# Editing a minibinder against a Trichomonas vaginalis DUF4116 protein

The target was a DUF4116 domain-containing protein from Trichomonas vaginalis.

Target sequence: MSSICELAEKDLDVNYNDVKINLFQAFNFLAWANKELVAPRANTLVNLAMEMIKNEEINETTKFDPAVLWASLIELYELSPSMEELEAVINVLPGCAHDYQLKYSAHFASFLMQKYPNAIQGEPIVRFATTIIGSDDALFEYIDPNDIVLLAQAINSADPELVKTIANNNESQLQYIKEHMEIIANFQQ

Starting minibinder sequence: RRRRRLRFVMIELAQLILDFDSDDEEELRKAMKKVLKGYGLDDVDFDEFFSVFMSFVRALRRR

In silico complex, binder last:
Amino acid sequence: MSSICELAEKDLDVNYNDVKINLFQAFNFLAWANKELVAPRANTLVNLAMEMIKNEEINETTKFDPAVLWASLIELYELSPSMEELEAVINVLPGCAHDYQLKYSAHFASFLMQKYPNAIQGEPIVRFATTIIGSDDALFEYIDPNDIVLLAQAINSADPELVKTIANNNESQLQYIKEHMEIIANFQQ
Amino acid sequence: RRRRRLRFVMIELAQLILDFDSDDEEELRKAMKKVLKGYGLDDVDFDEFFSVFMSFVRALRRR
């Protein structure tokens, strides 16, 4: 659908964001596949991704790929994001909690929570975590168990009874959390 | 076929952007067109896409 050939066959005045999305996906691939190639440009790529994340005229679902790249670069190159950047990412996280992208958004959320606990907190992260924990069992299997536990901890810290309420409709997910993390065990008692 | 090639094309174009260190924008345009031709995509009107690619190049060259 969004191939470079298909974009050239369309009215390009309408959809330059599709070209940028594809470039962000390519840069993300290159960063993980060839860390040394991307390293000299990492800070600039972070800024380019953040420009798109902050753009209020861009649809939330369009911000997924720049958000993934941003988080990947922070993680890979141990960069130090500003408080403003962390706040911008928190605000787009709920829009990244969709079907086929859950494993990536769950991972970068848990990474940011672990690394920047004072900034990555509050209602937006709890709402995001609630969506992930309540996801379909088939999609749940694609998410890293450690990411699930960290997200469950965020919910448990905000409201210890909320994890029980969410898990009542997803008993297998609750049992899975219990089996993999001792930290969550106290809300099962 | 064109969908299967998109990922590889975009990775190669992104690599060209990362490696480009000349002041001659036409050199980059020719290199990118060569990549597209190698994937059988040389019938694409590249000029409007090129402005997006050059915005990344200019941003990456600032220190």

All structures and binding outcomes here were predicted by computer, not measured.

1. The first candidate was Leu18Arg/Asp45His. Leu18, in the binder's first helix, lay against target Phe27, Leu37 and Arg41, while the loop residue Asp45 had no lasting contact. Predicted binding was sharply reduced, so the starting design remained the parent, the design on which further edits were made. The candidate could not be placed reliably on the target. Arginine may have been a poor fit among hydrophobic side chains and beside the target's positive Arg41, though His45 could also have contributed.

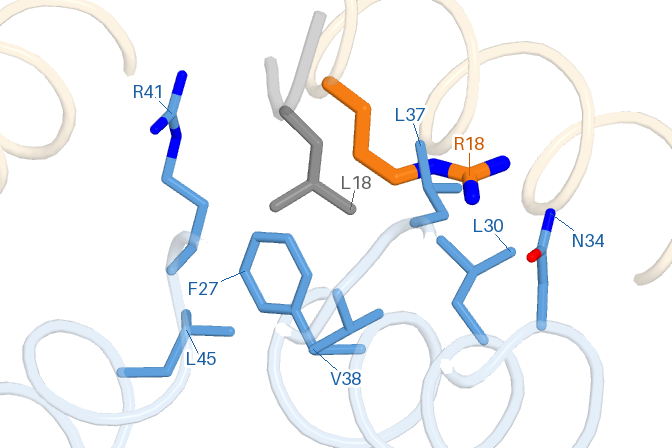
Leu18Arg overlaid on the parent's pose, with the old side chain in gray, the new one in orange and target residues, including Phe27, Leu37 and Arg41, in blue. Only one of the repeated predictions is pictured each time, with dashes for its possible hydrogen bonds; some don't hold up in repeat predictions, and the text doesn't count them.

2. Ala14Leu/Glu48Asp enlarged a first-helix alanine that touched target Phe27 and shortened a third-helix glutamate that grazed target Tyr16. Computed binding went down steeply. No dependable bound structure emerged, but one plausible reading is that leucine needed more room than the target's aromatic ring allowed.

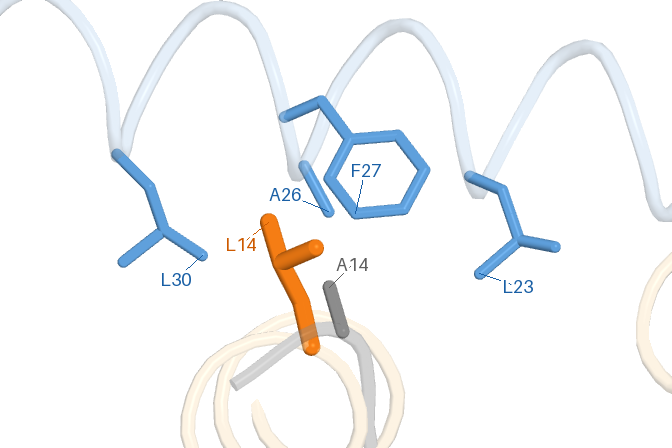
Ala14Leu overlaid on the parent's pose, near target Leu23, Ala26, Phe27 and Leu30.

3. Both edits in Ile11Val/Leu18Phe fell in the first helix, where Ile11 met target Ala26, Phe29 and Leu30, and Leu18 met Phe27, Leu37 and Arg41. The candidate came out far behind in the prediction, with its placement uncertain. Both side chains stayed hydrophobic, which points to shape: valine may have left a gap, or the rigid phenylalanine ring may have crowded its neighbors.

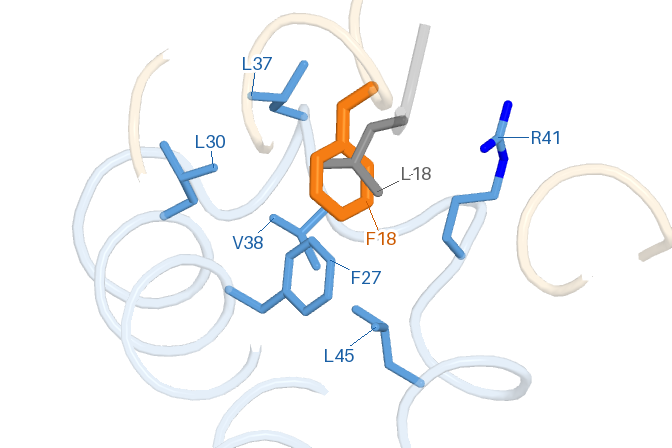
Leu18Phe with target Phe27, Leu37, Val38 and Arg41.

4. Phe53Leu/Phe56Tyr altered the third helix. Phe53 had touched target Val19 and Leu23, and Phe56 had sat among Lys20, Leu23, Phe24, Phe27 and Leu48. Predicted binding was essentially unchanged, and the parent was kept. The binder shifted, with Leu53 retaining target Leu23 and Tyr56 retaining all its partners except Phe27. Binder Val44 left target Cys5, but Leu41 reached target Leu7 and Glu48 reached target Met1, perhaps offsetting the losses.

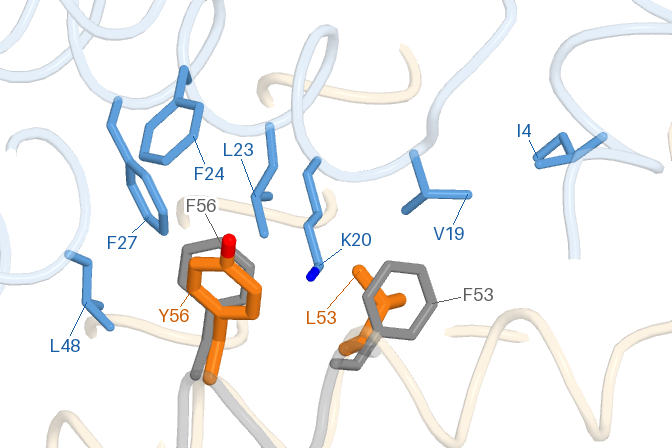
Phe53Leu/Phe56Tyr among target Val19, Lys20, Leu23, Phe24, Phe27 and Leu48.

5. Leu6Ala/Ala14Ile trimmed a first-helix leucine that rested on target Ser3 and put a branched side chain where alanine met target Phe27. Predicted affinity was much lower, and the modelled complex was too uncertain to read. Together with the earlier leucine, this suggested little room at position 14, although neither substitution was tested alone.

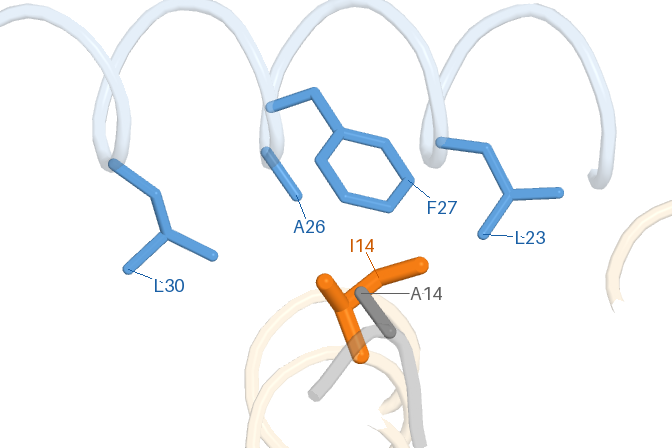
Ala14Ile beside target Leu23, Ala26, Phe27 and Leu30.

6. Leu18Gln/Glu48Pro replaced the leucine facing target Phe27, Leu37 and Arg41, along with the glutamate that brushed target Tyr16. Computed binding fell a long way, leaving no trustworthy pose. Glutamine would have brought a polar amide into a largely oily patch, while proline, which lacks a backbone NH, could have disturbed the third helix. Either might account for the loss.

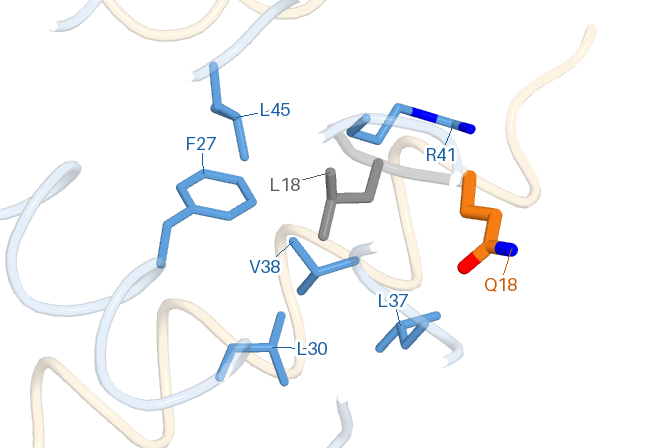
Leu18Gln with target Phe27, Leu37 and Arg41.

7. In Leu41Met/Phe53Arg, the edited residues were a loop leucine touching target Ile4 and Cys5 and the phenylalanine on target Val19 and Leu23. The pair was expected to reduce affinity. In a shifted pose, Arg53 formed a salt bridge with target Asp11 and still touched Leu23, but Met41 had no stable partner. Binder Val44, Phe49 and Val52 lost target Cys5, Val19 and Tyr16, respectively. The salt bridge and new contacts with target Phe29 and Lys10 apparently did not repay that lost packing.

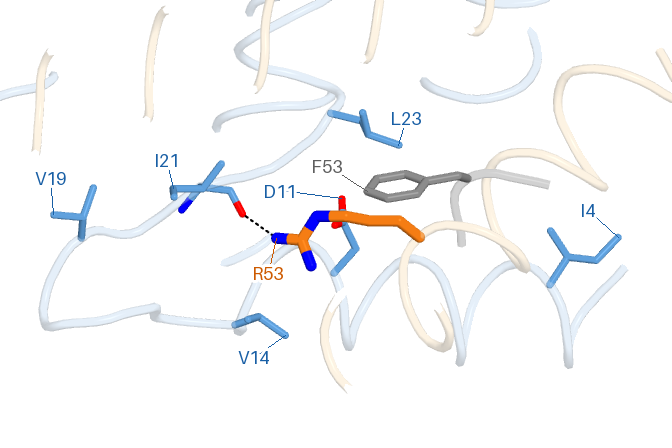
Phe53Arg with target Asp11, Val19 and Leu23.

8. Asp45Asn/Leu60Gln neutralized the loop aspartate, which had no regular partner, and replaced a third-helix leucine lying on target Arg41, Thr44 and Leu45. Predicted binding was reduced. The new contacts could not be established, but losing a hydrophobic side chain beside target Leu45 was a reasonable suspect.

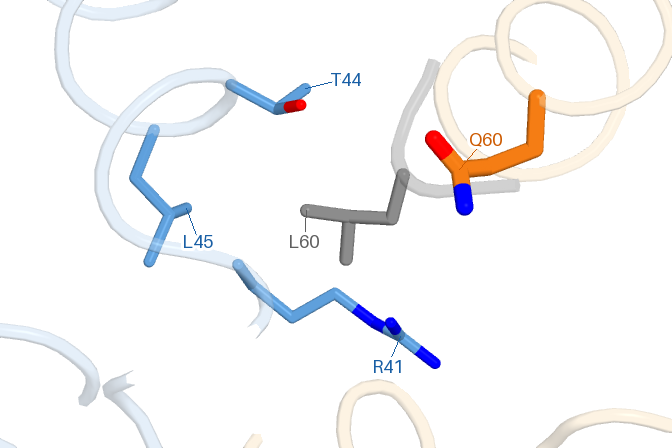
Leu60Gln overlaid on the parent's pose, by target Arg41, Thr44 and Leu45.

9. Leu41Gln changed only the loop leucine that contacted target Ile4 and Cys5. It came out about level in the prediction and was not carried forward. Gln41 still touched target Ile4 and hydrogen-bonded to the backbone of Ile4 and Cys5, while binder Leu18 gained target Val38. An amide must give up bonds to water to make such hydrogen bonds, which may explain the even trade.

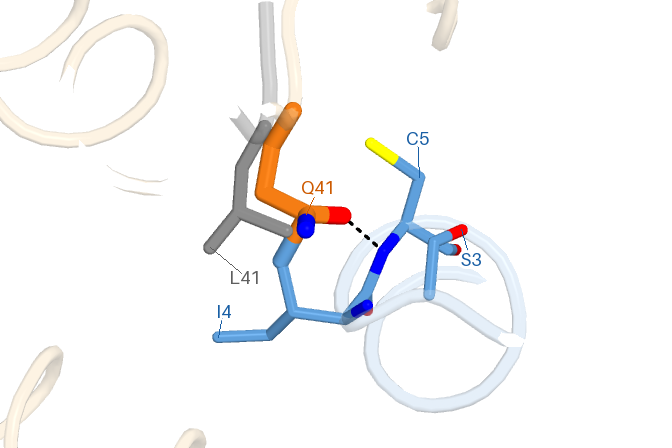
Leu41Gln next to target Ser3, Ile4 and Cys5.

10. Glu48Gln/Leu60Phe edited both ends of the third helix, where Glu48 skimmed target Tyr16 and Leu60 met target Arg41, Thr44 and Leu45. Predicted binding improved, and this candidate became the parent. Phe60 kept the leucine's partners and added target Leu48, whereas Gln48 only grazed target Asp13 and Val14. Binder Ile17 gained target Leu23 and Phe27, Val52 gained target Val14, and Phe53 lost target Val19. The larger ring probably covered its patch more fully, but removing the charge at position 48 may have helped too.

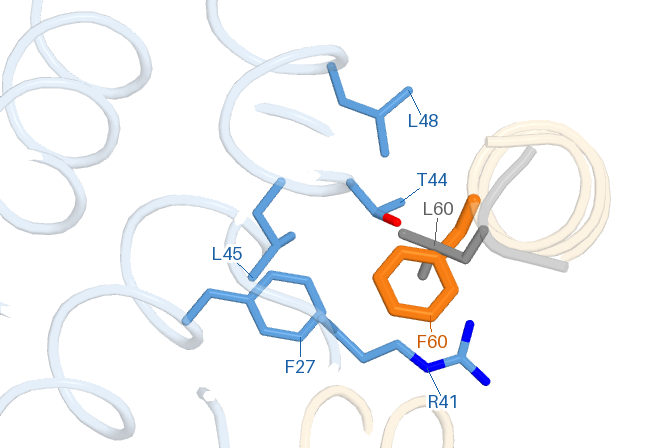
Leu60Phe, with the old binder overlaid on the new pose, near target Arg41, Thr44, Leu45 and Leu48.

11. Ala14Pro/Arg63Val changed the alanine against target Phe27 and the binder's C-terminal arginine, which lay along target Thr44 and Leu48 and formed a salt bridge with Glu51. Predicted affinity was far lower, with no convincing bound arrangement. Proline likely distorted the first helix where it met the target, and valine could not have kept the salt bridge.

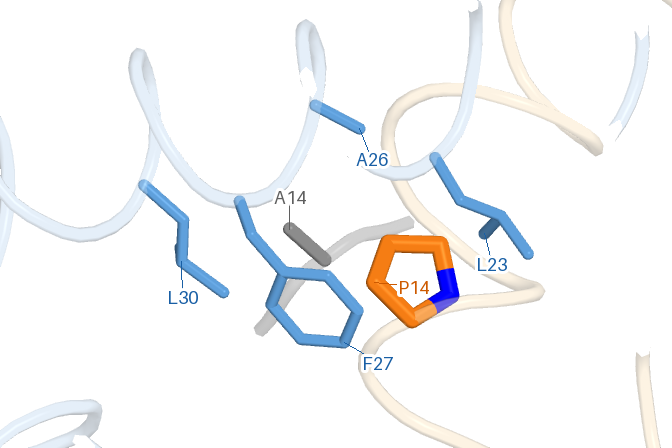
Ala14Pro with target Leu23, Ala26, Phe27 and Leu30.

12. Arg2Lys/Val52Ala swapped a first-helix arginine that had no persistent contact and shrank a third-helix valine touching target Val14, Tyr16 and Val19. Computed binding went up, and both edits passed into the parent. Ala52 kept target Tyr16 and Val19 but lost Val14, and Lys2 found no steady partner, so the contacts did not explain the gain. Alanine suits a helix better than valine does, which may have played a part.

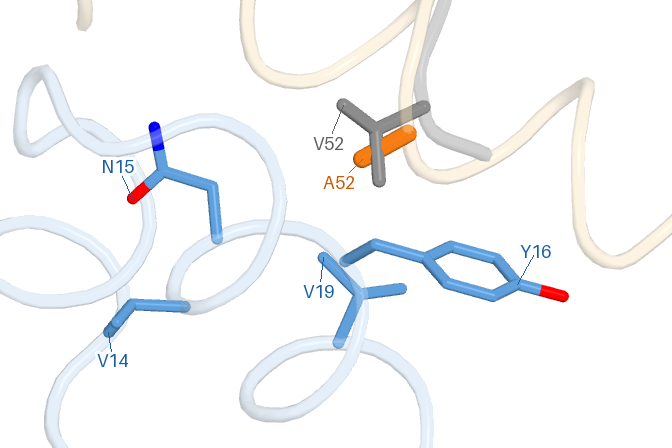
Val52Ala beside target Val14, Asn15, Tyr16 and Val19.

13. Phe60Arg replaced the ring resting on target Arg41, Thr44, Leu45 and Leu48. This single edit greatly reduced predicted binding, and the binder no longer had a well-defined position. Arginine probably both gave up hydrophobic packing and brought a positive charge close to target Arg41, a reading consistent with the earlier glutamine candidate.

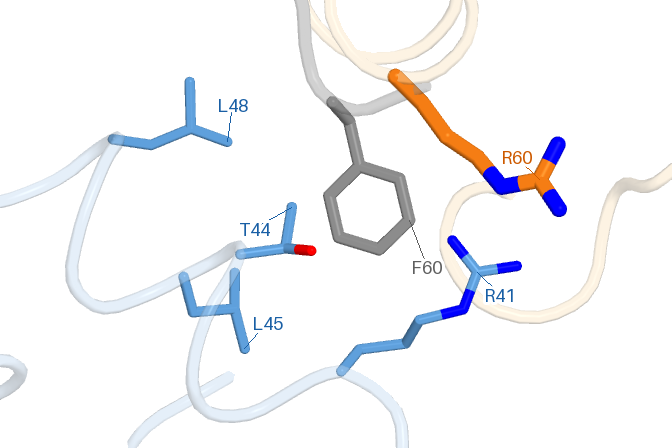
Phe60Arg overlaid on the parent's pose, among target Arg41, Thr44, Leu45 and Leu48.

14. Phe53Trp/Phe56Met enlarged the ring touching target Leu23 and put a flexible chain where Phe56 met target Lys20, Leu23, Phe24, Phe27 and Leu48. The candidate finished far behind the parent in the prediction, without a reliable structure. Since leucine and tyrosine had been tolerated at these positions, tryptophan may have been too bulky at 53, or 56 may have needed an aromatic ring.

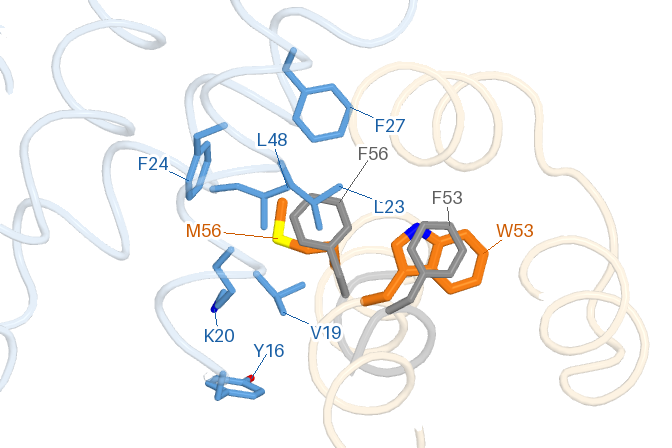
Phe53Trp/Phe56Met with target Val19, Lys20, Leu23, Phe24 and Phe27.

15. Arg63Tyr exchanged the terminal arginine that touched target Thr44 and Leu48 and paired with Glu51. Predicted affinity was about the same, so the parent stayed. Tyr63 lost the salt bridge but lay against target Thr44, Asn47 and Leu48. Elsewhere, binder Ser51 hydrogen-bonded to target Tyr16, and Phe53 came away from target Leu23. The salt bridge thus seemed replaceable, at least when other contacts formed.

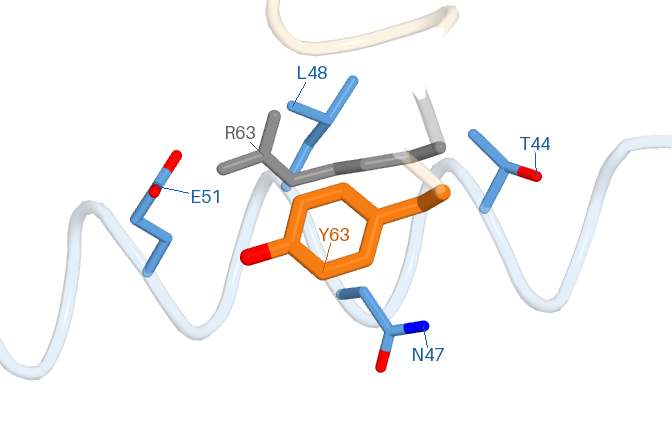
Arg63Tyr near target Thr44, Asn47, Leu48 and Glu51.

16. Arg1Ser changed the binder's first residue, which had no sustained contact with the target. The edit was expected to enhance affinity and joined the parent. Ser1 made no lasting contact either, and binder Phe53 loosened from target Leu23, so the contacts offered no explanation. Removing a charge from the strongly positive N-terminus might have eased repulsion, but that is conjecture.

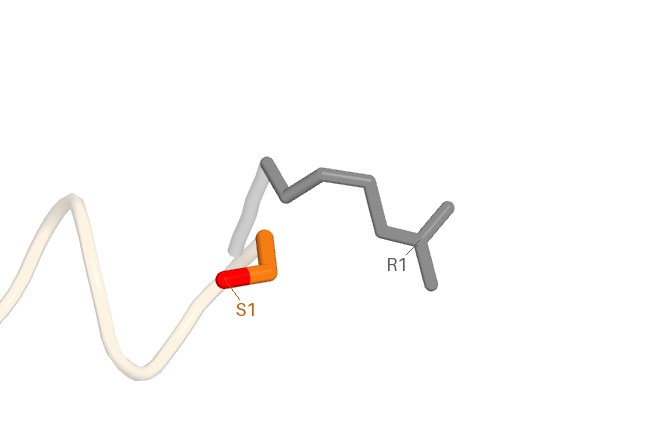
Arg1Ser, with no target residue near enough to be drawn.

17. Asp45Ser edited the loop aspartate, which in the current parent had come to rest on target Ser3. Computed binding went down, and the aspartate was retained. Ser45 had no consistent partner, although binder Phe53 regained target Leu23. Aspartate may have helped through its contact or by shaping the loop, so its replacement could also have mattered in the earlier histidine and asparagine candidates.

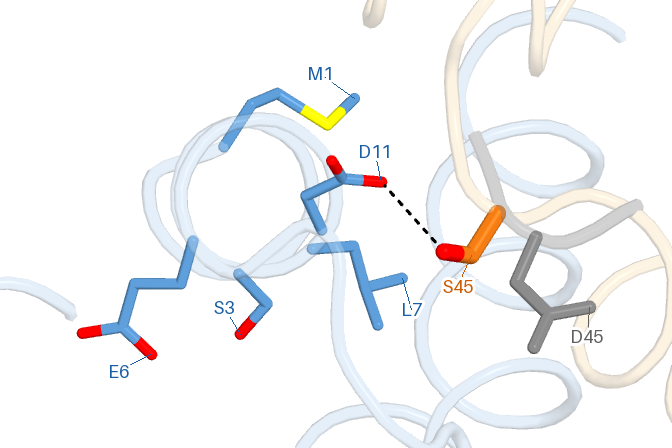
Asp45Ser with target Met1, Ser3, Glu6, Leu7 and Asp11.

18. Phe53Trp/Phe60Met replaced one ring that by now only brushed target Val19 and Leu23, and another seated on target Arg41, Thr44, Leu45 and Leu48. Predicted binding was heavily reduced, and no clear binding mode was found. Methionine may have covered the patch less well than phenylalanine, but tryptophan at 53 had already appeared in another steep loss and could equally have been responsible.

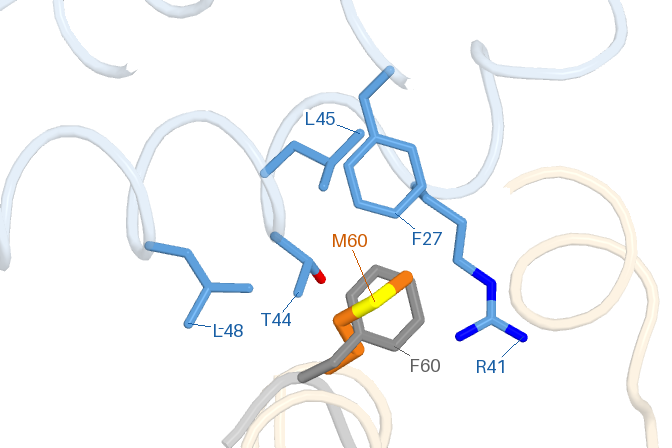
Phe60Met among target Phe27, Arg41, Thr44, Leu45 and Leu48.

The best design overall was candidate 16, which carried Arg1Ser/Arg2Lys/Glu48Gln/Val52Ala/Leu60Phe. It came out far ahead of the starting design in the prediction, with a confidently modelled interface.

Final sequence: SKRRRLRFVMIELAQLILDFDSDDEEELRKAMKKVLKGYGLDDVDFDQFFSAFMSFVRAFRRR

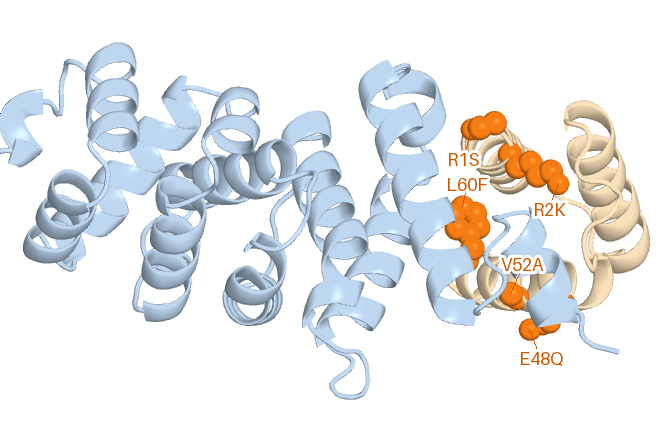
The whole final complex, with the target in pale blue, the binder in pale orange and side chains that differ from the start as orange spheres.

For this target, the predictions favor a binder that lays two helices across a largely hydrophobic surface around target Leu23 and Phe27. In the binder's first helix, Met10, Ile11, Ala14, Ile17 and Leu18 carried most of that contact. The favored choices are a small alanine at 14, against target Ala26 and Phe27, and leucine at 18, against target Phe27, Leu37 and Arg41. Every candidate that changed either had much lower predicted affinity, though each carried a second edit.

In the third helix, the predictions favor an aromatic ring at 56, beside target Leu23 and Phe24, and phenylalanine at 60, reaching target Leu45 and Leu48. Binder Phe49 and a small Ala52 covered the target's stretch from Leu12 to Val19. Around the edges, the preferences are aspartate at 45 and serine over arginine at 1, while position 41 tolerated glutamine and 63 tolerated tyrosine.

The predictions argue most directly against arginine at 60. With the caution due to paired edits, they also disfavor bulk or proline at 14, polar or aromatic replacements at 18, glutamine at 60, and tryptophan or arginine at 53. They favor preserving the hydrophobic fit first, since new hydrogen bonds or a new salt bridge were not enough to raise computed binding.